# An antibody Fv against a NERD domain-containing protein

The binder covered a mixed surface on a NERD domain-containing protein from Verrucomicrobiota: a short helix and the neighbouring strands and loops, where acidic side chains lay among nonpolar ones.

Target: MVIESIRQFNHAVPFVPYEIHMASGEHYDVPHPDFISISPRGSFVVVIDAKERPHHLNALLIERATLLNGQKRRRLRKRP

Starting Fv: VH: EVTLKESGPALVKPTQTLTLTCTFSGFSFTTKISGVGWIRQPPGKALEWLANINYNDKKYYNPSLKNRLTISKDTSKNQVVLTMTNMDPVDTATYYCARAMYDFFSVWGQGTMVTVSS VL: DIQMTQSPSSLSASVGDRVTITCLASEDIGYYLAWYQQKPGKAPKLLIYAARLLYSGVPSRFSGSGSGTDYTLTISSLQPEDFATYYCQQSLNGLFTFGGGTKVEIK

Backbone model:
């Protein structure tokens, strides 16, 4: 599940910053493991943003977590 | 809104101890990323980090200045204090305090100019 | 001690130019890097943290790249308000080092 990926990202050596993508389309950046806390049962997370504002995120609404280890990605172009 | 303001003497004689106070508002030492740091800048020169203090009272010092620096906080007054001993004319600089977010300084004070001369 | 070598020390550019500033770390610092902008007589302002994350309110023409030892700040289309001095800063192990600065001047 996505929460287990977040646990793995937080313990990575070296740590790589990552993004949490919500089903709503909002994104939350995790620049270091100390910016995120996972509830004991994994039902929600608290992410502290760069203005030190806490965001309580329902784990069921987390769509994906993406490592920020690349500047550019090459993708196949889709034509309309 | 987060603000920080440096206060202390504008003029210090060589060998004296400098004491600077950072008074801040709009945040407190409530999260494990909370902190305050001190950075100085000699006129026309680069930024130089001095010290940080974190929410749990953990302190980090620039290794080249460690024996001259002491940092402390008084959370009841929203203040962080830096003491620097044995001042020398080369220590003439603008001194900034800044809100540390563990790895970076998100908001800076306006700075205070400290001149060290006879 | 981790040293940060910032280059160039100064550059001249025109409004609309793409500007690239480089920082080299003396050892692998991962993503423990920030970029600051400082205008004369003013305190620095944070632009980029964690090597590539844009701070709130910073224009999208600013971007950061790199990891390990080589880092780049890019301004995709220079604006009049971007003439300033730029600093990188490493924070590995809770110890902080600033680069020597890059002054961006109007051509």
């Amino acid at each position: 599940m996505v929460i287990e990926s977040i646990r793995q990202f937080n313990h990575a050596v070296p740590f790589v910053p990552y993004e949490i993508h919500m089903a709503s389309g909002e994104h939350y950046d995790v620049p270091h493991p100390d910016f995120i806390s996972i509830s004991p049962r994994g039902s929600f997370v608290v992410v502290i943003d760069a203005k030190e504002r806490p965001h309580h995120l329902n784990a069921l609404l987390i769509e994906r977590a993406t490592l920020l280890n690349g500047q550019k990605r090459r993708r196949l172009r889709k034509r309309p | 809104e987060v603000t920080l303001k440096e206060s202390g003497p504008a003029l210090v004689k060589p060998t004296q101890t400098l004491t600077l106070t950072c008074t801040f508002s709009g945040f407190s030492f409530t999260t494990k990323i909370s902190g305050v740091g001190w950075i100085r800048q000699p006129p026309g020169k680069a930024l130089e980090w001095l010290a940080n203090i974190n929410y749990n009272d953990k302190k980090y010092y620039n290794p080249s200045l460690k024996n001259r620096l002491t940092i402390s906080k008084d959370t009841s007054k929203n203040q962080v204090v830096l003491t620097m001993t044995n001042m020398d004319p080369v220590d003439t600089a603008t001194y900034y305090c800044a809100r540390a977010m563990y790895d970076f300084f998100s908001v800076w004070g306006q700075g205070t100019m400290v001149t060290v001369s006879s | 001690d981790i040293q940060m070598t910032q280059s160039p020390s100064s550059l001249s550019a025109s409004v609309g130019d793409r500007v690239t500033i480089t920082c080299l770390a003396s050892e692998d610092i991962g993503y423990y890097l920030a970029w600051y902008q400082q205008k004369p007589g003013k305190a620095p302002k944070l632009l980029i943290y964690a090597a590539r994350l844009l701070y709130s309110g910073v224009p999208s023409r600013f971007s950061g790249s790199g990891s390990g030892t080589d880092y780049t700040l890019t301004i995709s289309s220079l604006q009049p308000e971007d003439f300033a001095t730029y600093y990188c800063q490493q924070s590995l192990n809770g110890l902080f080092t600033f680069g020597g600065g890059t002054k961006v001047e109007i051509k």

Residues were numbered sequentially along each chain, not by an antibody convention. All structures were computed, and each outcome came from a model's scoring of the interface rather than from measurement. Every round modified the best design so far, called the reference, and was compared with it.

## Round 1: arginine in place of VH Met101

Arginine in place of VH Met101, in CDR-H3, was predicted to weaken binding greatly. Methionine had lain against target Phe35, Ala50 and Glu52. The variant could not be placed reliably, but a charged group may have been costly in this partly nonpolar site.

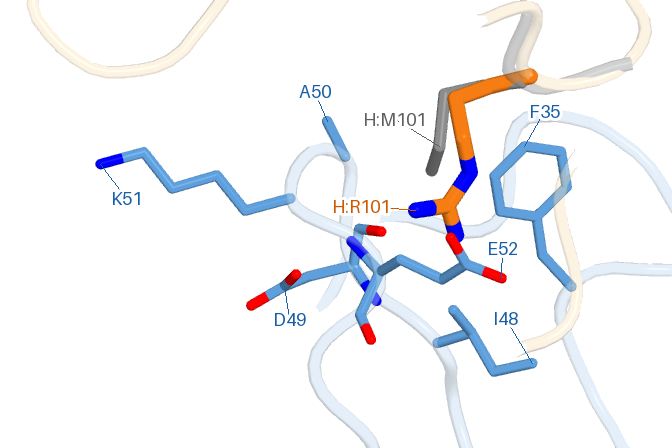
Arginine (orange) in place of VH Met101 (gray), overlaid on the reference pose near target Phe35, Ala50 and Glu52 (blue). The close-ups each come from a single predicted structure, whose polar contacts are dashed; the text follows the consensus of the predictions, so the two can differ.

## Round 2: asparagine in place of VL Leu53

Asparagine in place of VL Leu53 was far inferior by the score. This CDR-L2 leucine had touched target Asp29, Pro31 and Leu68. No dependable binding geometry emerged, though a polar amide was plausibly a poor partner for proline and leucine.

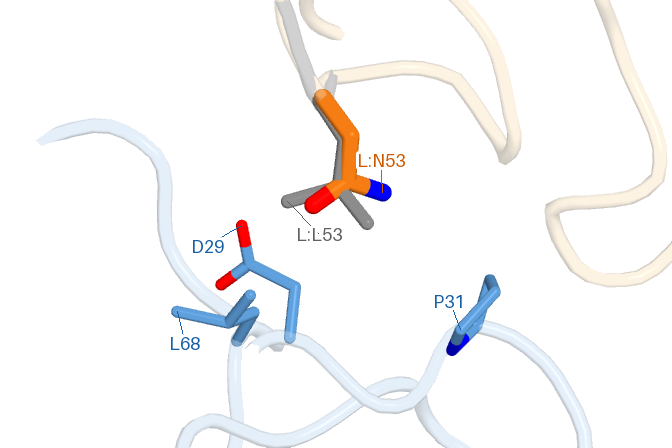
Asparagine in place of VL Leu53, overlaid on the reference pose beside target Asp29, Pro31 and Leu68.

## Round 3: phenylalanine in place of VL Tyr55

Phenylalanine in place of VL Tyr55, in CDR-L2, left predicted binding about the same, and the starting design remained the reference. Either ring rested on target Ala50, suggesting that the hydroxyl added little.

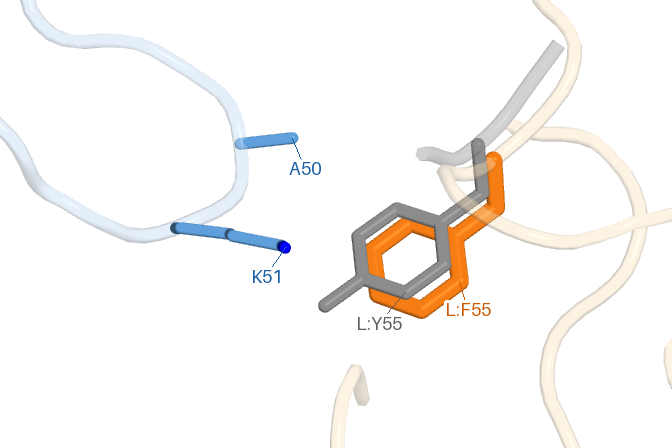
Phenylalanine in place of VL Tyr55, with target Ala50 and Lys51.

## Round 4: valine in place of VH Ile33, aspartate in place of VH Tyr60

Valine in place of VH Ile33 and aspartate in place of VH Tyr60 together outperformed the reference in silico, and both were kept. In CDR-H1, the smaller valine retained target Asp34, Phe35 and Glu52 but lost Ile48. Position 60, in CDR-H2, had no consistent target contact before or after. Meanwhile, VH Tyr102 gained a hydrogen bond to target His32 and contact with Phe35. Neither mutation could be credited alone.

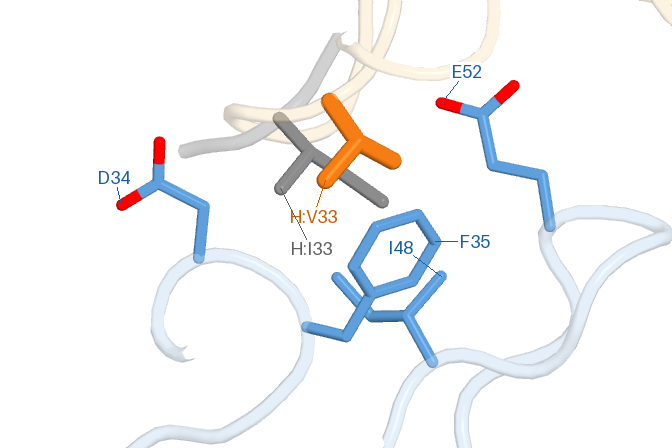
Valine in place of VH Ile33, with target Asp34, Phe35, Ile48 and Glu52.

## Round 5: glutamate in place of VH Lys58, leucine in place of VH Met101

Glutamate in place of VH Lys58, combined with leucine in place of VH Met101, was predicted to impair binding. Leucine met target Phe35, Ala50 and Glu52 as methionine had, and neither residue at CDR-H2 position 58 engaged the target steadily. The contacts did not explain the decline.

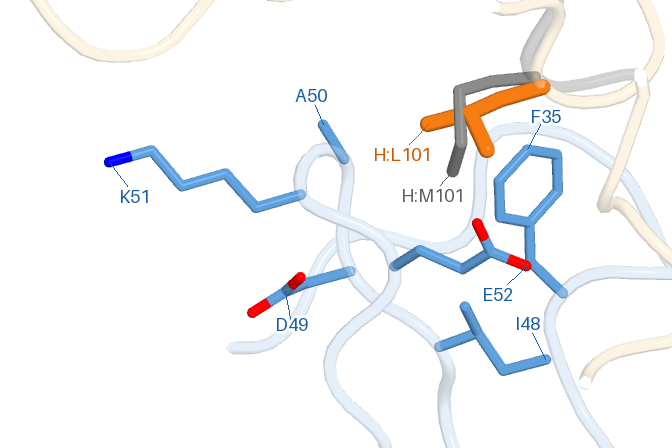
Leucine in place of VH Met101, with target Phe35, Ala50 and Glu52.

## Round 6: isoleucine in place of VL Tyr31

With isoleucine in place of VL Tyr31, the design underperformed badly in silico. The CDR-L1 tyrosine had covered target Val16 and Pro17. The variant's placement was uncertain, but a short, branched side chain perhaps could not replace the broad ring against this loop.

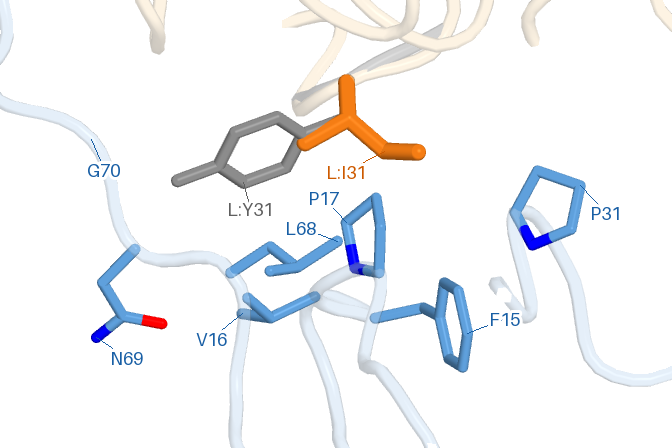
Isoleucine in place of VL Tyr31, overlaid on the reference pose near target Val16, Pro17 and Asn69.

## Round 7: lysine in place of VH Tyr102

Lysine in place of VH Tyr102 was predicted to improve binding and entered the reference. This CDR-H3 position gave up its hydrogen bond to target His32, still touched His32 and Phe35, and formed a salt bridge with Asp34. Lysine probably suited the helix because its hydrocarbon stem preserved packing while its charged tip reached the acid.

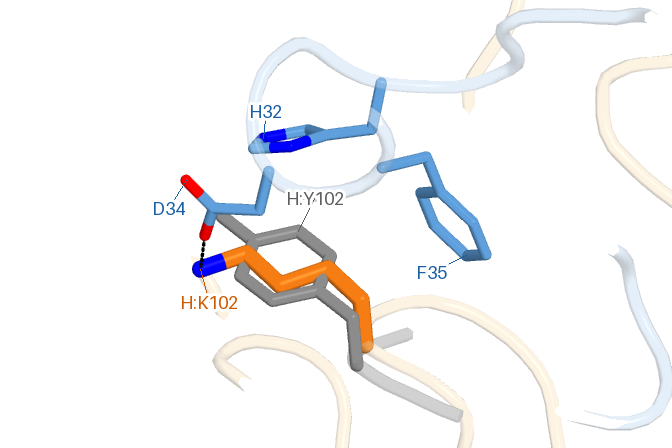
Lysine in place of VH Tyr102, with target His32, Asp34 and Phe35.

## Round 8: isoleucine in place of VH Asp103

Isoleucine in place of VH Asp103, also in CDR-H3, was superior by the score and was carried forward. Aspartate had only grazed target His32, whereas isoleucine settled against Pro31 and His32, whose rings likely favored a nonpolar neighbour. Elsewhere, VH Lys32 gained hydrogen bonds to target Ser37 and the Ile36 backbone, and VH Val33 reached target Ile48, although VH Lys102 lost target His32.

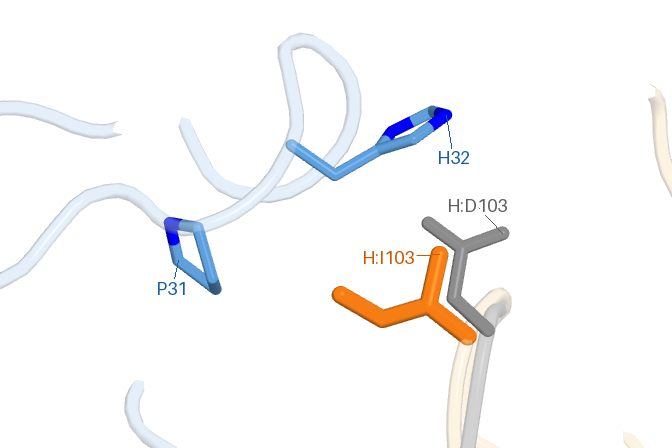
Isoleucine in place of VH Asp103, with target Pro31 and His32.

## Round 9: leucine in place of VH Met101

Leucine in place of VH Met101, now alone, scored about level with the reference and was not adopted. It kept target Glu52 but lost Phe35 and Ala50, and VH Arg99 lost its packing against target Glu52. This tolerance hinted that the glutamate had caused the decline in round 5, though the surrounding CDR-H3 had changed since then.

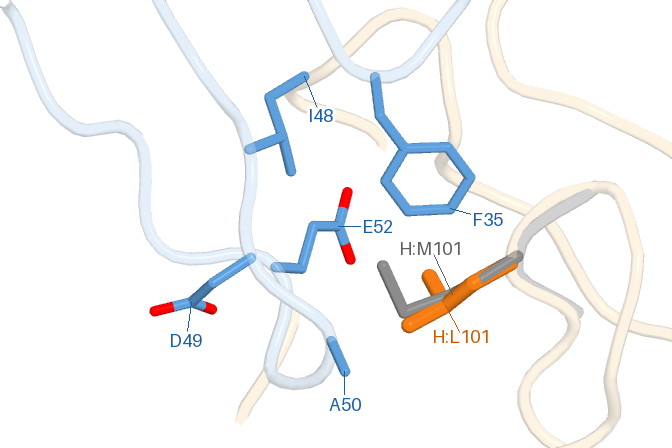
Leucine in place of VH Met101, with target Phe35, Ile48, Ala50 and Glu52.

## Round 10: serine in place of VH Thr31

Serine in place of VH Thr31, in CDR-H1, made little difference to predicted binding, so threonine stayed. Serine preserved the hydrogen bond and packing with target Glu52 but no longer reached Ile48, a contact that appeared dispensable.

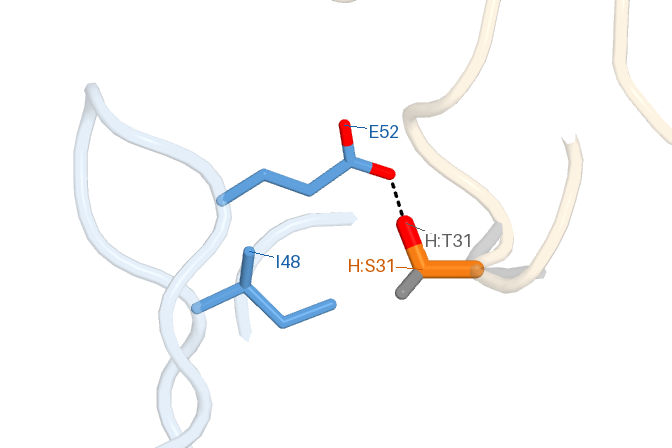
Serine in place of VH Thr31, with target Ile48 and Glu52.

## Round 11: tyrosine in place of VH Ser34

Tyrosine in place of VH Ser34 was predicted to impair binding severely. The CDR-H1 serine had hydrogen-bonded to target Glu52; tyrosine leaned against that residue and bonded to its backbone instead. VH Thr31 and VH Val33 both lost contact with the glutamate, suggesting that the bulky ring disrupted the arrangement around it.

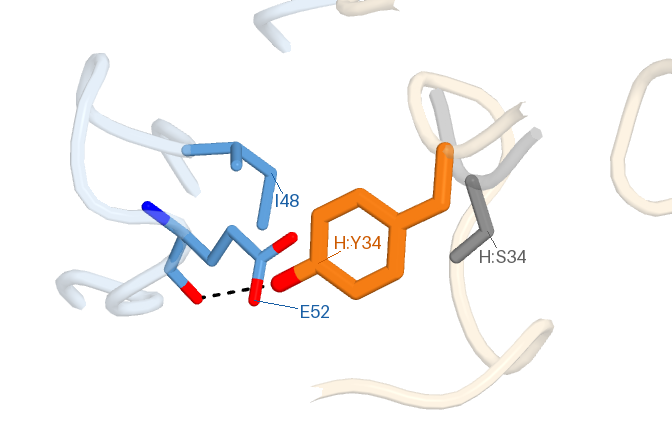
Tyrosine in place of VH Ser34, with target Ile48 and Glu52.

## Round 12: tryptophan in place of VL Ala50, phenylalanine in place of VL Tyr55

Tryptophan in place of VL Ala50, with phenylalanine in place of VL Tyr55, was much inferior by the score. The CDR-L2 alanine had touched only target Pro31; tryptophan added Pro17, Asp29 and Leu68, while phenylalanine kept target Ala50. However, the binder shifted, separating VH Ile103 from target His32, VH Phe104 from target Phe35, and VL Tyr31 from target Val16. Because the phenylalanine had been neutral in round 3, tryptophan's bulk was the likelier cause.

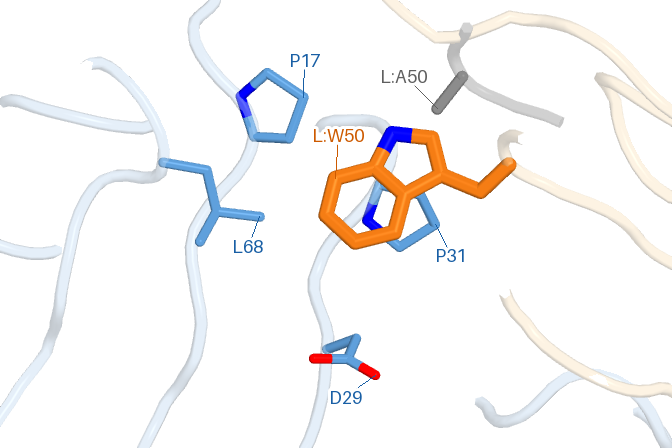
Tryptophan in place of VL Ala50, with target Pro17, Asp29, Pro31 and Leu68.

## Round 13: glycine in place of VH Ser34, isoleucine in place of VH Lys102

Glycine in place of VH Ser34 and isoleucine in place of VH Lys102 jointly underperformed in silico. Glycine lost the hydrogen bond to target Glu52, and VH Thr31 parted from target Ile48 and Glu52. Isoleucine touched target His32, Asp34 and Phe35 but could not form the salt bridge. Either mutation, or both, could have been responsible.

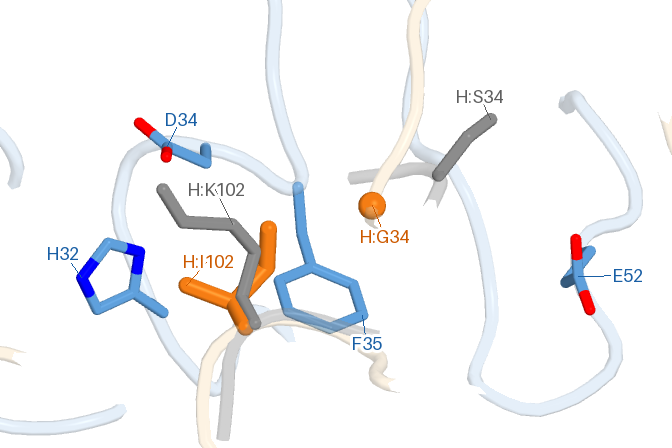
Glycine in place of VH Ser34 and isoleucine in place of VH Lys102, with target His32, Asp34, Phe35 and Glu52.

## Round 14: isoleucine in place of VH Ser28

Isoleucine in place of VH Ser28 roughly matched the reference in silico and was not kept. The serine had merely brushed target Glu52, and isoleucine found no lasting partner, consistent with a peripheral CDR-H1 position. VH Lys102 traded target Phe35 for His32.

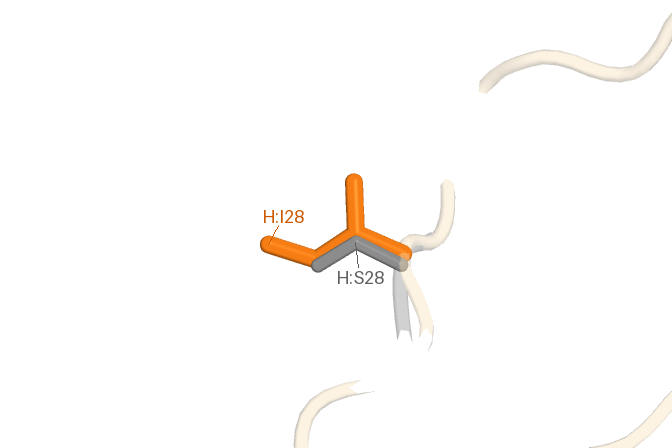
Isoleucine in place of VH Ser28, with no target residue near enough to draw.

## Round 15: arginine in place of VH Thr31, tyrosine in place of VL Ser56

Arginine in place of VH Thr31 and tyrosine in place of VL Ser56 left the score essentially unchanged, and the reference stood. Arginine kept target Ile48 and Glu52 and added Pro54, but lacked threonine's hydrogen bond. In CDR-L2, tyrosine lay against target Ala50 and Lys51, where serine had only skimmed Lys51. VH Lys102 regained target His32, while VH Lys32 lost its hydrogen bonds and VH Val33 lost target Ile48. Gains and losses may have cancelled.

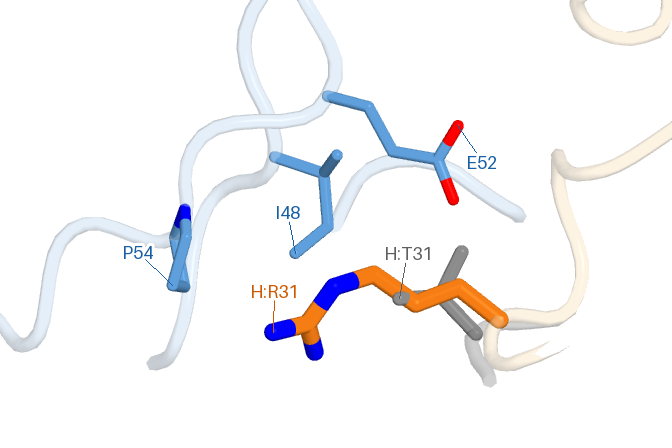
Arginine in place of VH Thr31, with target Ile48, Glu52 and Pro54.

## The resulting design and the target's preferences

The best design was that of round 8, predicted to bind far more strongly than the start, with a confidently modelled interface. Its mutations were all in VH: valine in place of Ile33, aspartate in place of Tyr60, lysine in place of Tyr102 and isoleucine in place of Asp103.

Final Fv: VH: EVTLKESGPALVKPTQTLTLTCTFSGFSFTTKVSGVGWIRQPPGKALEWLANINYNDKKDYNPSLKNRLTISKDTSKNQVVLTMTNMDPVDTATYYCARAMKIFFSVWGQGTMVTVSS VL: DIQMTQSPSSLSASVGDRVTITCLASEDIGYYLAWYQQKPGKAPKLLIYAARLLYSGVPSRFSGSGSGTDYTLTISSLQPEDFATYYCQQSLNGLFTFGGGTKVEIK

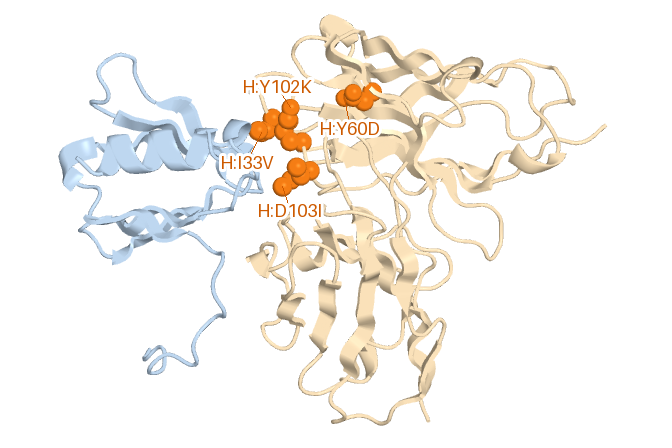
The final complex, with the target pale blue, the binder pale orange and the mutated side chains as orange spheres.

The predictions favored polar partners for the target's acids: lysine at VH 102 for Asp34, and a small hydrogen-bonding serine at VH 34 for Glu52, alongside VH Thr31 and the salt bridge from VH Arg99. Nearby they favored nonpolar side chains: isoleucine at VH 103 against target Pro31 and His32, and methionine at VH 101, where leucine was tolerated in the final background. In VL, they preferred tyrosine at 31, leucine at 53 and probably a small residue at 50, with either ring tested at 55.

The predictions argued against arginine at VH 101, asparagine at VL 53, isoleucine at VL 31, and bulky rings at VH 34 or, probably, VL 50, where new local contacts came at the expense of others across the interface.